# Shaping a nanobody against a viral glutaredoxin

A tyrosine on one strand of this Caudoviricetes glutaredoxin offers a binder both an aromatic ring and a hydrogen-bonding partner. Around it lie hydrophobic side chains, a helix and several acidic loop residues. Our binder is a 116-residue nanobody.

Target sequence: MKDEFLIYSKVGCGYCDKLAALMSQHNIPHTKLTLGEDYTIDDFVEKFGRTTFPRVLFNEELVGGMRETAQYLVKHGYVTK

Starting nanobody: EVQLVESGGGLVQAGGSLGLSCSASGLTVSTAIDGWYRQAPGKQREFVARILPSGKTEYADTVKGRFTISRDNAKNTVYLQMNSLKPEDTAVYYCSSLKLFGSRYWGQGTLVTVSS

Co-folded model of the target and the binder:
């Protein structure tokens, strides 16, 4: 499996949960990572800066947050609408 | 330099068991997403199992209940225990590690052949 989204999330992130659910519903390969369980806040800030959740990568490239990822999915035909 | 070296592949009878190992150097498996993928002749490489830094595991539906991924952080090694093997499990098995905030790395693969 060579095309995969990574969702950097945290407990209580509604947008993170909605995005993961959308990807599961459409059979889009993804992995959701949870702050404090899978990575540290220091690593997150070093990579992304002080910013909001989620942060989403596709094939190691930054897509953005929820809005940017939803736009990406529509533009590239993963979902319609 | 990152290296992933698989071992443990071979020929096994249907219904048998086989354990695969993936020894890593140049990255730390405990802080990566580690996994196993397989590719049968004429087919696309498919996901088999993964283990997250948290220790959470995920499996393809086709192997659930038969395969177990695990990790030994002290040895920097990832394992795949394959039980109740079927001829359909015949494939080259690849170890993979994805550094968080970094790149994905692959081993060269180890062949598993399950004879009926």
């Amino acid at each position: 499996m060579k095309d995969e989204f990574l969702i950097y999330s945290k407990v209580g992130c509604g947008y993170c949960d909605k995005l993961a659910a959308l990807m599961s519903q459409h059979n889009i390969p993804h992995t959701k990572l949870t702050l404090g369980e899978d990575y540290t806040i220091d690593d997150f800030v070093e990579k992304f800066g002080r910013t909001t959740f989620p942060r989403v990568l596709f094939n190691e490239e930054l897509v953005g947050g929820m809005r940017e990822t939803a736009q990406y999915l529509v533009k590239h035909g993963y979902v319609t609408k | 330099e990152v290296q992933l070296v698989e071992s443990g592949g071979g020929l096994v009878q249907a219904g048998g068991s086989l354990g695969l190992s993936c020894s890593a150097s140049g990255l730390t498996v405990s802080t990566a997403i580690d996994g196993w993928y397989r590719q049968a002749p004429g087919k696309q490489r498919e996901f088999v199992a993964r283990i997250l830094p948290s220790g959470k595991t995920e499996y393809a539906d086709t192997v659930k209940g038969r395969f177990t991924i695990s990790r030994d952080n002290a040895k920097n090694t990832v394992y795949l225990q394959m039980n109740s093997l079927k001829p359909e499990d015949t494939a080259v098995y690849y170890c993979s590690s994805l550094k968080l905030f970094g790149s994905r790395y692959w081993g060269q693969g180890t062949l598993v052949t399950v004879s009926s």

All structures and binding effects here are computed, not measured. Numbering is sequential along each chain, with no antibody scheme.

At the start, the binder's F101 in CDR3 rests against target Y8, Y39, D43, F44, K47 and F48, while CDR2 meets target E37 and D38. Each design is built on, and compared with, the best so far: the incumbent.

## The CDR loops across the site

If we introduce L52S and G102K, we see tighter predicted binding. The pose shifts: binder position 52 leaves target T31 and L33 to graze E37 and D38, and K102 lies against target E60, which glycine only brushed. The binder's K56 reaches target E37, while its R50 loses a salt bridge to target E4. Neither mutation can be credited alone, and both carry forward.

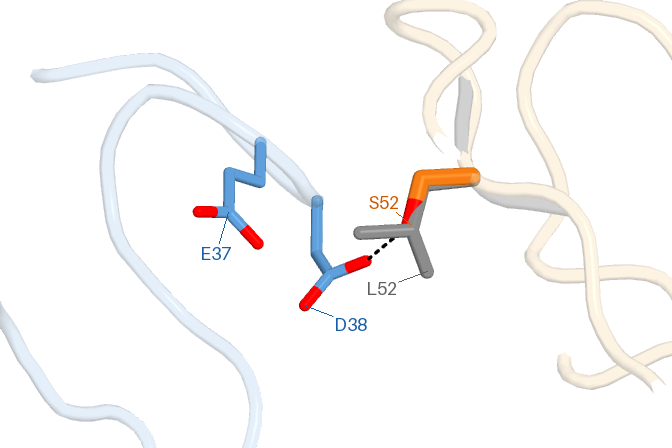
L52S near target E37 and D38, with the old binder laid onto the new pose; old side chains are gray, new ones orange and target residues blue. Dashes in these pictures mark polar contacts in a single prediction; the text counts only contacts that most of the models share.

Predicted affinity after S52G, K56W and F101M stands far below the incumbent's. The complex cannot be placed reliably, so we know only what is at stake: K56's salt bridge to target E37, and F101's seat among target Y8, D43, K47, F48 and L57. A flexible methionine may fill that seat poorly, though it is one change of three.

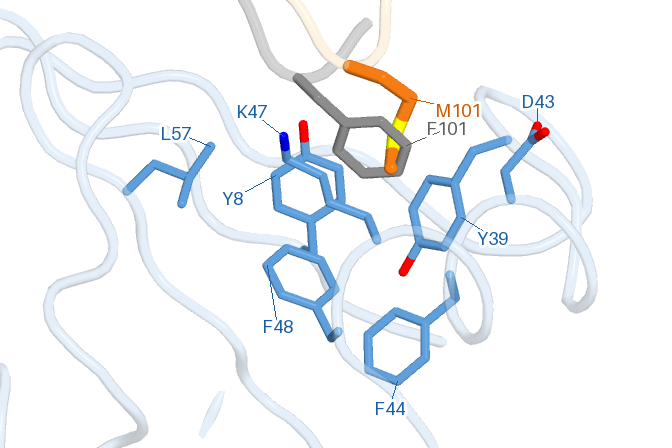
F101M amid target Y8, D43, K47, F48 and L57.

Set against the incumbent, V29I with S103P is predicted to underperform badly. Binder position 29 makes no lasting contact with either side chain. Proline trades serine's hydrogen bond to target E60 for packing, while the binder's L98 and K102 lose their hold on target L33 and E60, respectively. These contacts do not tell us which mutation is responsible.

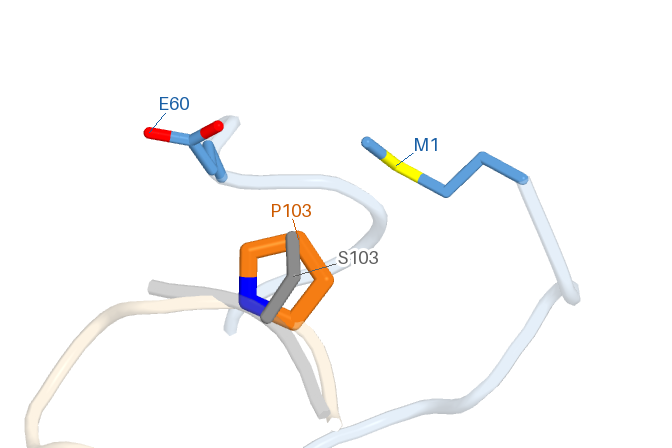
S103P beside target M1 and E60.

In terms of predicted binding, K56Y, E58N and K102G together improve on the incumbent. Tyrosine lies against target E37, where lysine also formed a salt bridge. N58 lightly touches target E37 and D38, and the restored glycine only skims L6, Y8 and E60. Removing a glutamate near an acidic loop may ease repulsion, but the credit is shared. All three mutations are kept.

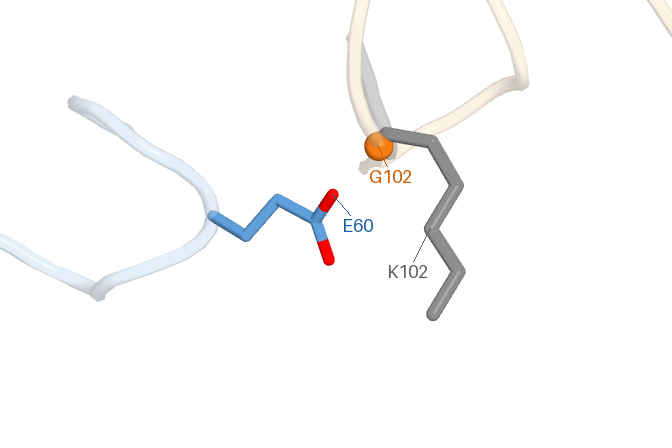
K102G next to target E60.

## CDR2 and the acidic loop

Here R50Y and Y56Q are examined, and predicted binding is greatly diminished. No dependable pose emerges. In the incumbent, R50 now forms a salt bridge with target D38 and Y56 leans on target E37, so the pair removes both a positive charge and a ring from this side of the interface.

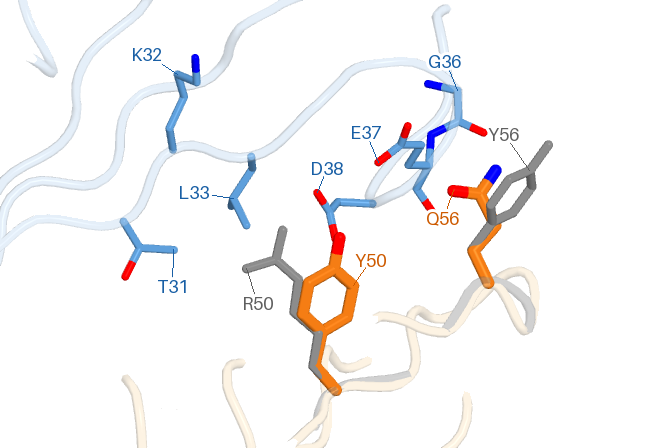
R50Y and Y56Q laid onto the earlier design's pose, near target K32, L33, E37 and D38.

The affinity predicted for R50N trails the incumbent's by a wide margin. The pose is again uncertain, but this time one mutation is responsible. Asparagine is short and neutral, so it presumably cannot replace arginine's reach and charge at target D38.

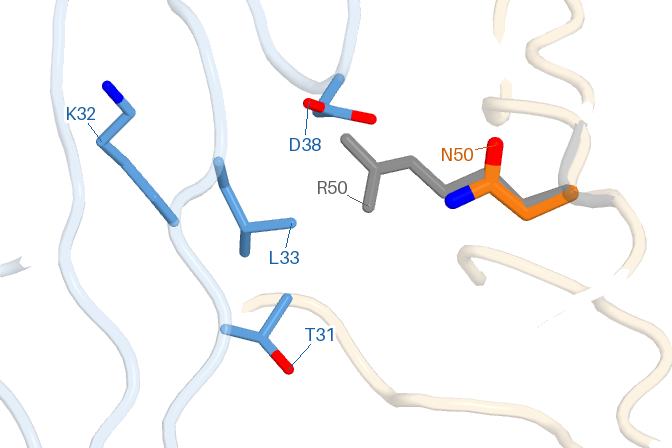
R50N laid onto the earlier design's pose, near target T31, K32, L33 and D38.

If we introduce S54A, predicted binding holds about steady. Serine only grazes target E37 and alanine makes no consistent contact, which suggests that the hydroxyl contributes little in this pose. The incumbent keeps S54.

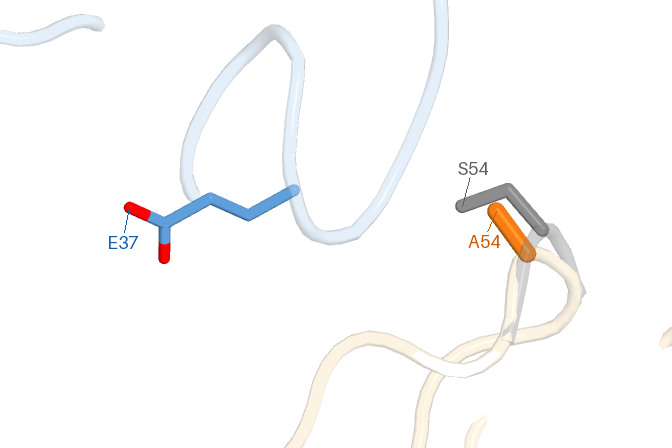
S54A beside target E37.

## The aromatic patch and its flanks

Modelled affinity after F101Y stands well below the incumbent's. Tyrosine hydrogen-bonds to the backbone of target D43 and still meets D43 and K47, but loses phenylalanine's packing on Y8, F48 and L57 and its backbone bond to Y8. The added hydroxyl seems to draw the ring away from its hydrophobic partners, a cost that the new bond does not repay.

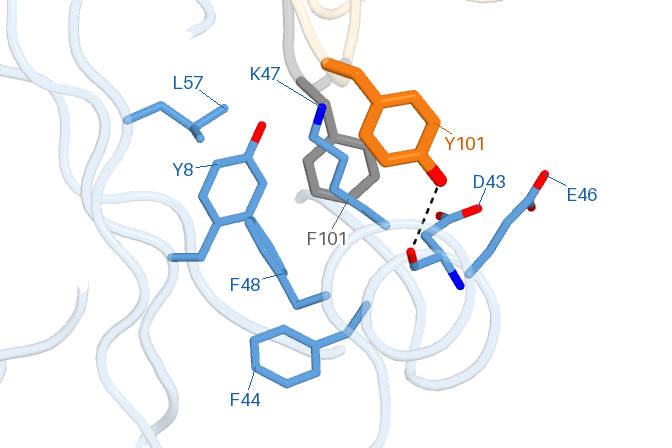
F101Y among target Y8, D43, K47, F48 and L57.

The set S52N, F101W and S103R is predicted to underperform the incumbent heavily. N52 keeps the bond to the backbone of target E37 but stops packing on D38. W101 keeps most of phenylalanine's partners, exchanging target L57 for Y39, and R103 leaves target E60 for a salt bridge with D3. The binder's R50 also loses target D38, and its L100 loses Y39 and D43. Extra bulk may be unseating these neighbors.

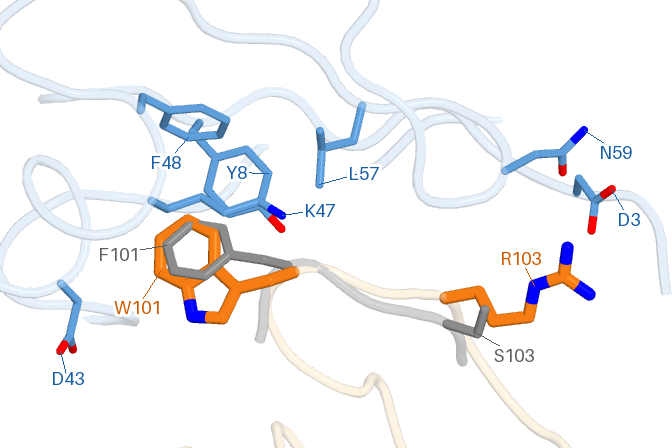
F101W and S103R with target D3, Y8, K47, F48 and L57.

For predicted binding, S52L is a large step backward. Serine bonds to the backbone of target E37 and nestles against D38, whereas leucine only brushes T31, K32 and D38. The pose shifts. Binder P53 and S54 gain contacts with the acidic loop, but R50 loses its salt bridge, Y56 leaves target E37 and L100 leaves target Y39. A small polar side chain apparently lets CDR2 seat better.

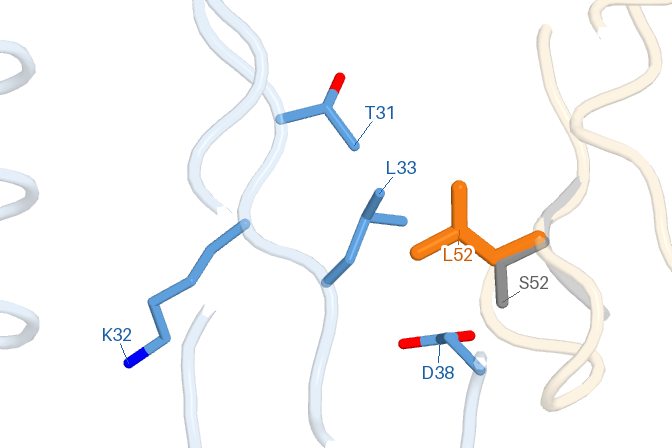
S52L near target T31, K32, L33 and D38, with the old binder laid onto the new pose.

Next R104Q is examined, and it sharply weakens predicted binding. Arginine forms a salt bridge with target E4 and a hydrogen bond with T31, while glutamine hardly reaches E4. Polarity alone seems insufficient without arginine's length and charge.

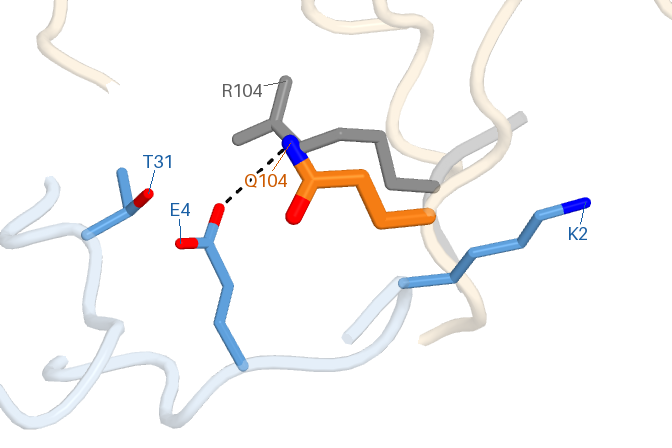
R104Q facing target K2, E4 and T31.

The computed affinity conferred by R50Q, S54H and L100R falls far short of the incumbent's. No trustworthy pose is found. The mutations remove the salt bridge to target D38, enlarge a residue that scarcely meets target E37, and put a charge where leucine packs on target Y39 and D43. Given R50N, the change at position 50 could be enough to explain the loss.

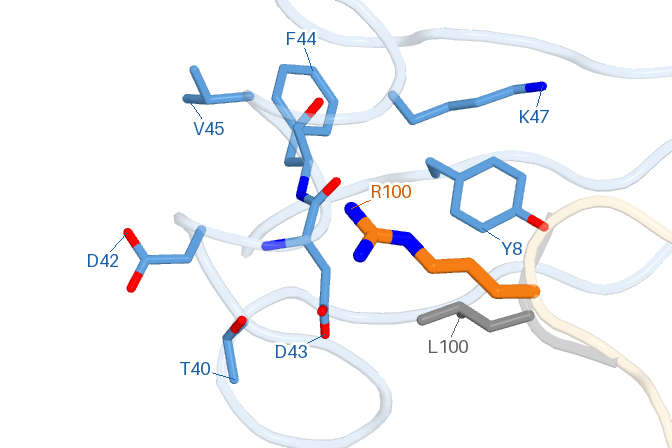
L100R laid onto the earlier design's pose, near target Y8, D42, D43 and K47.

If we introduce F101L, we see much looser predicted binding. The pose cannot be resolved with confidence. Leucine is hydrophobic but smaller and not flat, so it probably cannot span target Y8, K47, F48 and L57 as the phenyl ring does.

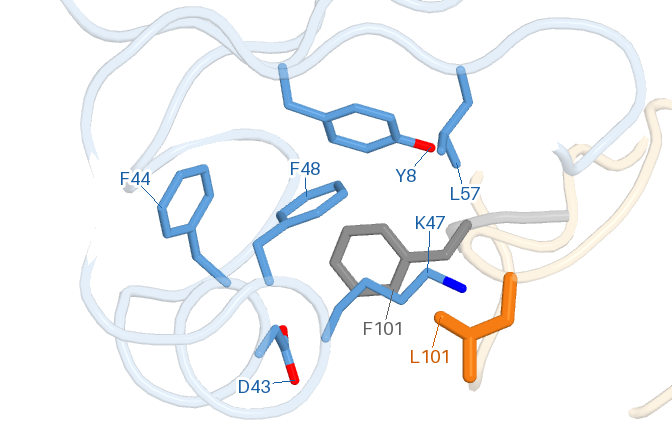
F101L laid onto the earlier design's pose, among target Y8, K47, F48 and L57.

## CDR3 between the target's glutamates

Predicted affinity after S103P stands above the incumbent's. Proline again replaces a hydrogen bond to target E60 with packing, and the backbone bond to target Y8 passes from binder F101 to L100. Proline restricts the backbone and may steady a favorable loop shape. Its earlier appearance came with V29I and a different background, including K102, so context seems to matter. P103 joins the incumbent.

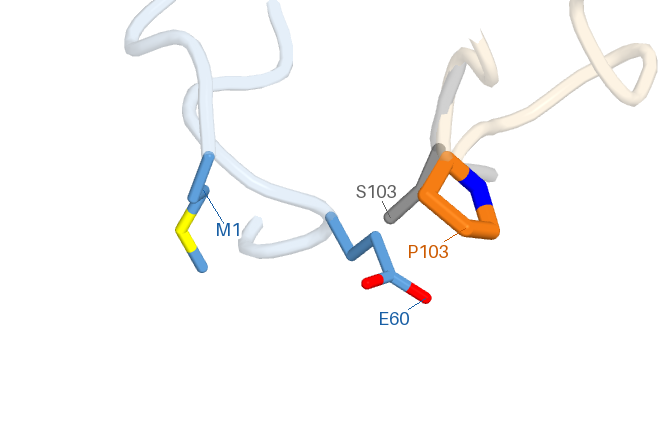
S103P beside target M1 and E60.

Against this incumbent, N58R with G102K is predicted to perform far worse. Both turn faint contacts into salt bridges, R58 with target E37 and K102 with target E60. Binder L98 gains target L33, and the bond to target Y8 reverts from L100 to F101. The contacts do not readily explain the loss, although exposed salt bridges often yield little because water solvates both partners well.

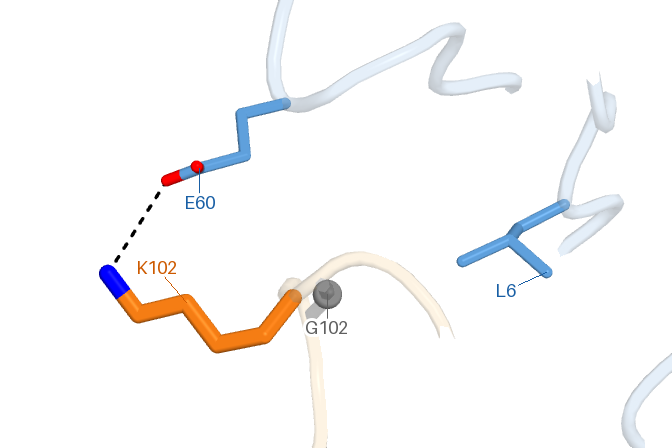
G102K near target L6 and E60.

In predicted binding, Y56N, L98T and P103V amount to a major setback. With no credible pose, we cannot separate their effects. They remove the ring that packs on and hydrogen-bonds to target E37, shorten the hydrophobic contact with target L6, and give up the rigid proline at target E60.

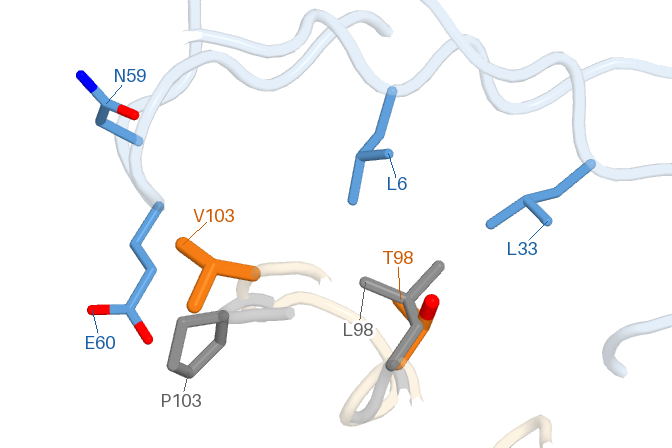
P103V and L98T with target L6, L33, N59 and E60.

Here P53L and G102R are examined, and modelled binding drops steeply. Binder position 53 only skims target D38, before and after. R102 forms a salt bridge with target E60, binder L98 gains target L33, and the Y8 bond again reverts to F101. This echo of G102K suggests that glycine supports the shape of CDR3 beside P103, though neither design isolates position 102.

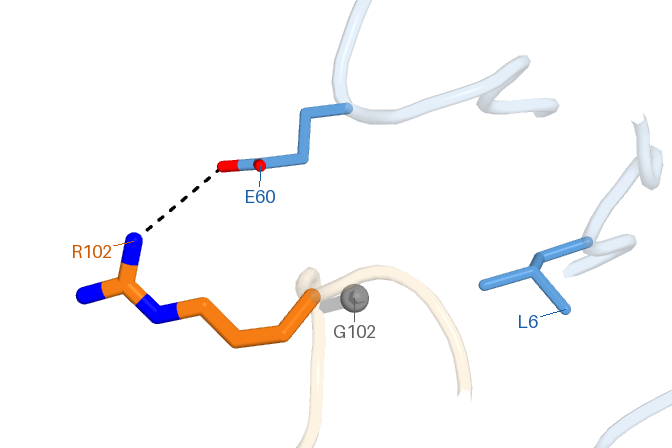
G102R near target L6 and E60.

The affinity expected from N58H and R104Q lags far behind the incumbent's. Histidine loses asparagine's slight touch on target E37. Glutamine again forfeits the links to target E4 and T31, which may account for the drop, as it did when tried alone.

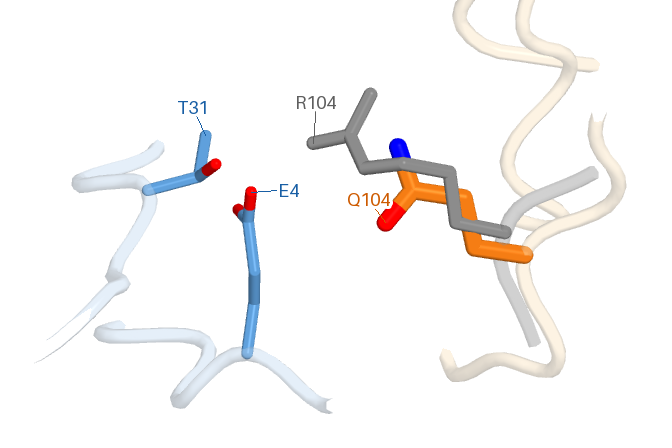
R104Q beside target E4 and T31.

## What the target wants

The best design carries L52S, K56Y, E58N and S103P, with position 102 back at glycine. It is predicted to bind far better than the starting nanobody, and its modelled interface is confident.

Best design: EVQLVESGGGLVQAGGSLGLSCSASGLTVSTAIDGWYRQAPGKQREFVARISPSGYTNYADTVKGRFTISRDNAKNTVYLQMNSLKPEDTAVYYCSSLKLFGPRYWGQGTLVTVSS

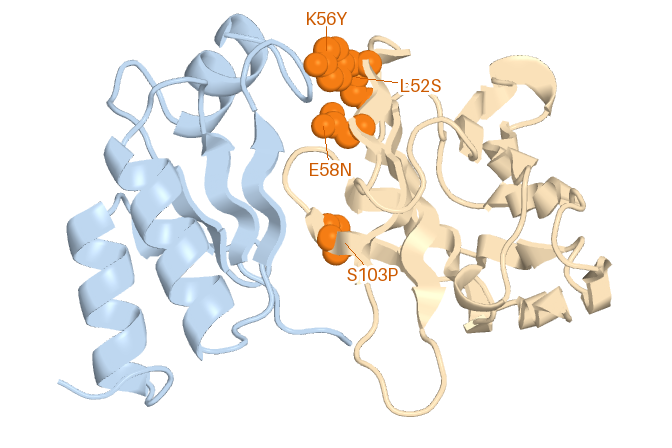
The whole final complex, with the target pale blue, the binder pale orange and side chains that differ from the start as orange spheres.

The predictions favor phenylalanine at binder position 101, set against target Y8, D43, K47, F48 and L57, with an arginine on either flank: R50 for target D38, and R104 for target E4 and T31. At the acidic loop they favor a small polar S52, with Y56 lying on target E37, while position 54 tolerates serine or alanine. In CDR3 they favor P103 against target E60, preceded by glycine. Binder I33, L98 and L100 add hydrophobic packing on target L33, L6 and Y39, respectively, though none is tested alone.

The predictions argue against tyrosine or leucine at 101, bulk at 52, and neutral replacements for either arginine. They also discourage adding positive charge simply because the target is acidic, since the designs that add new salt bridges from binder positions 58, 102 or 103 to the later incumbents all fare much worse.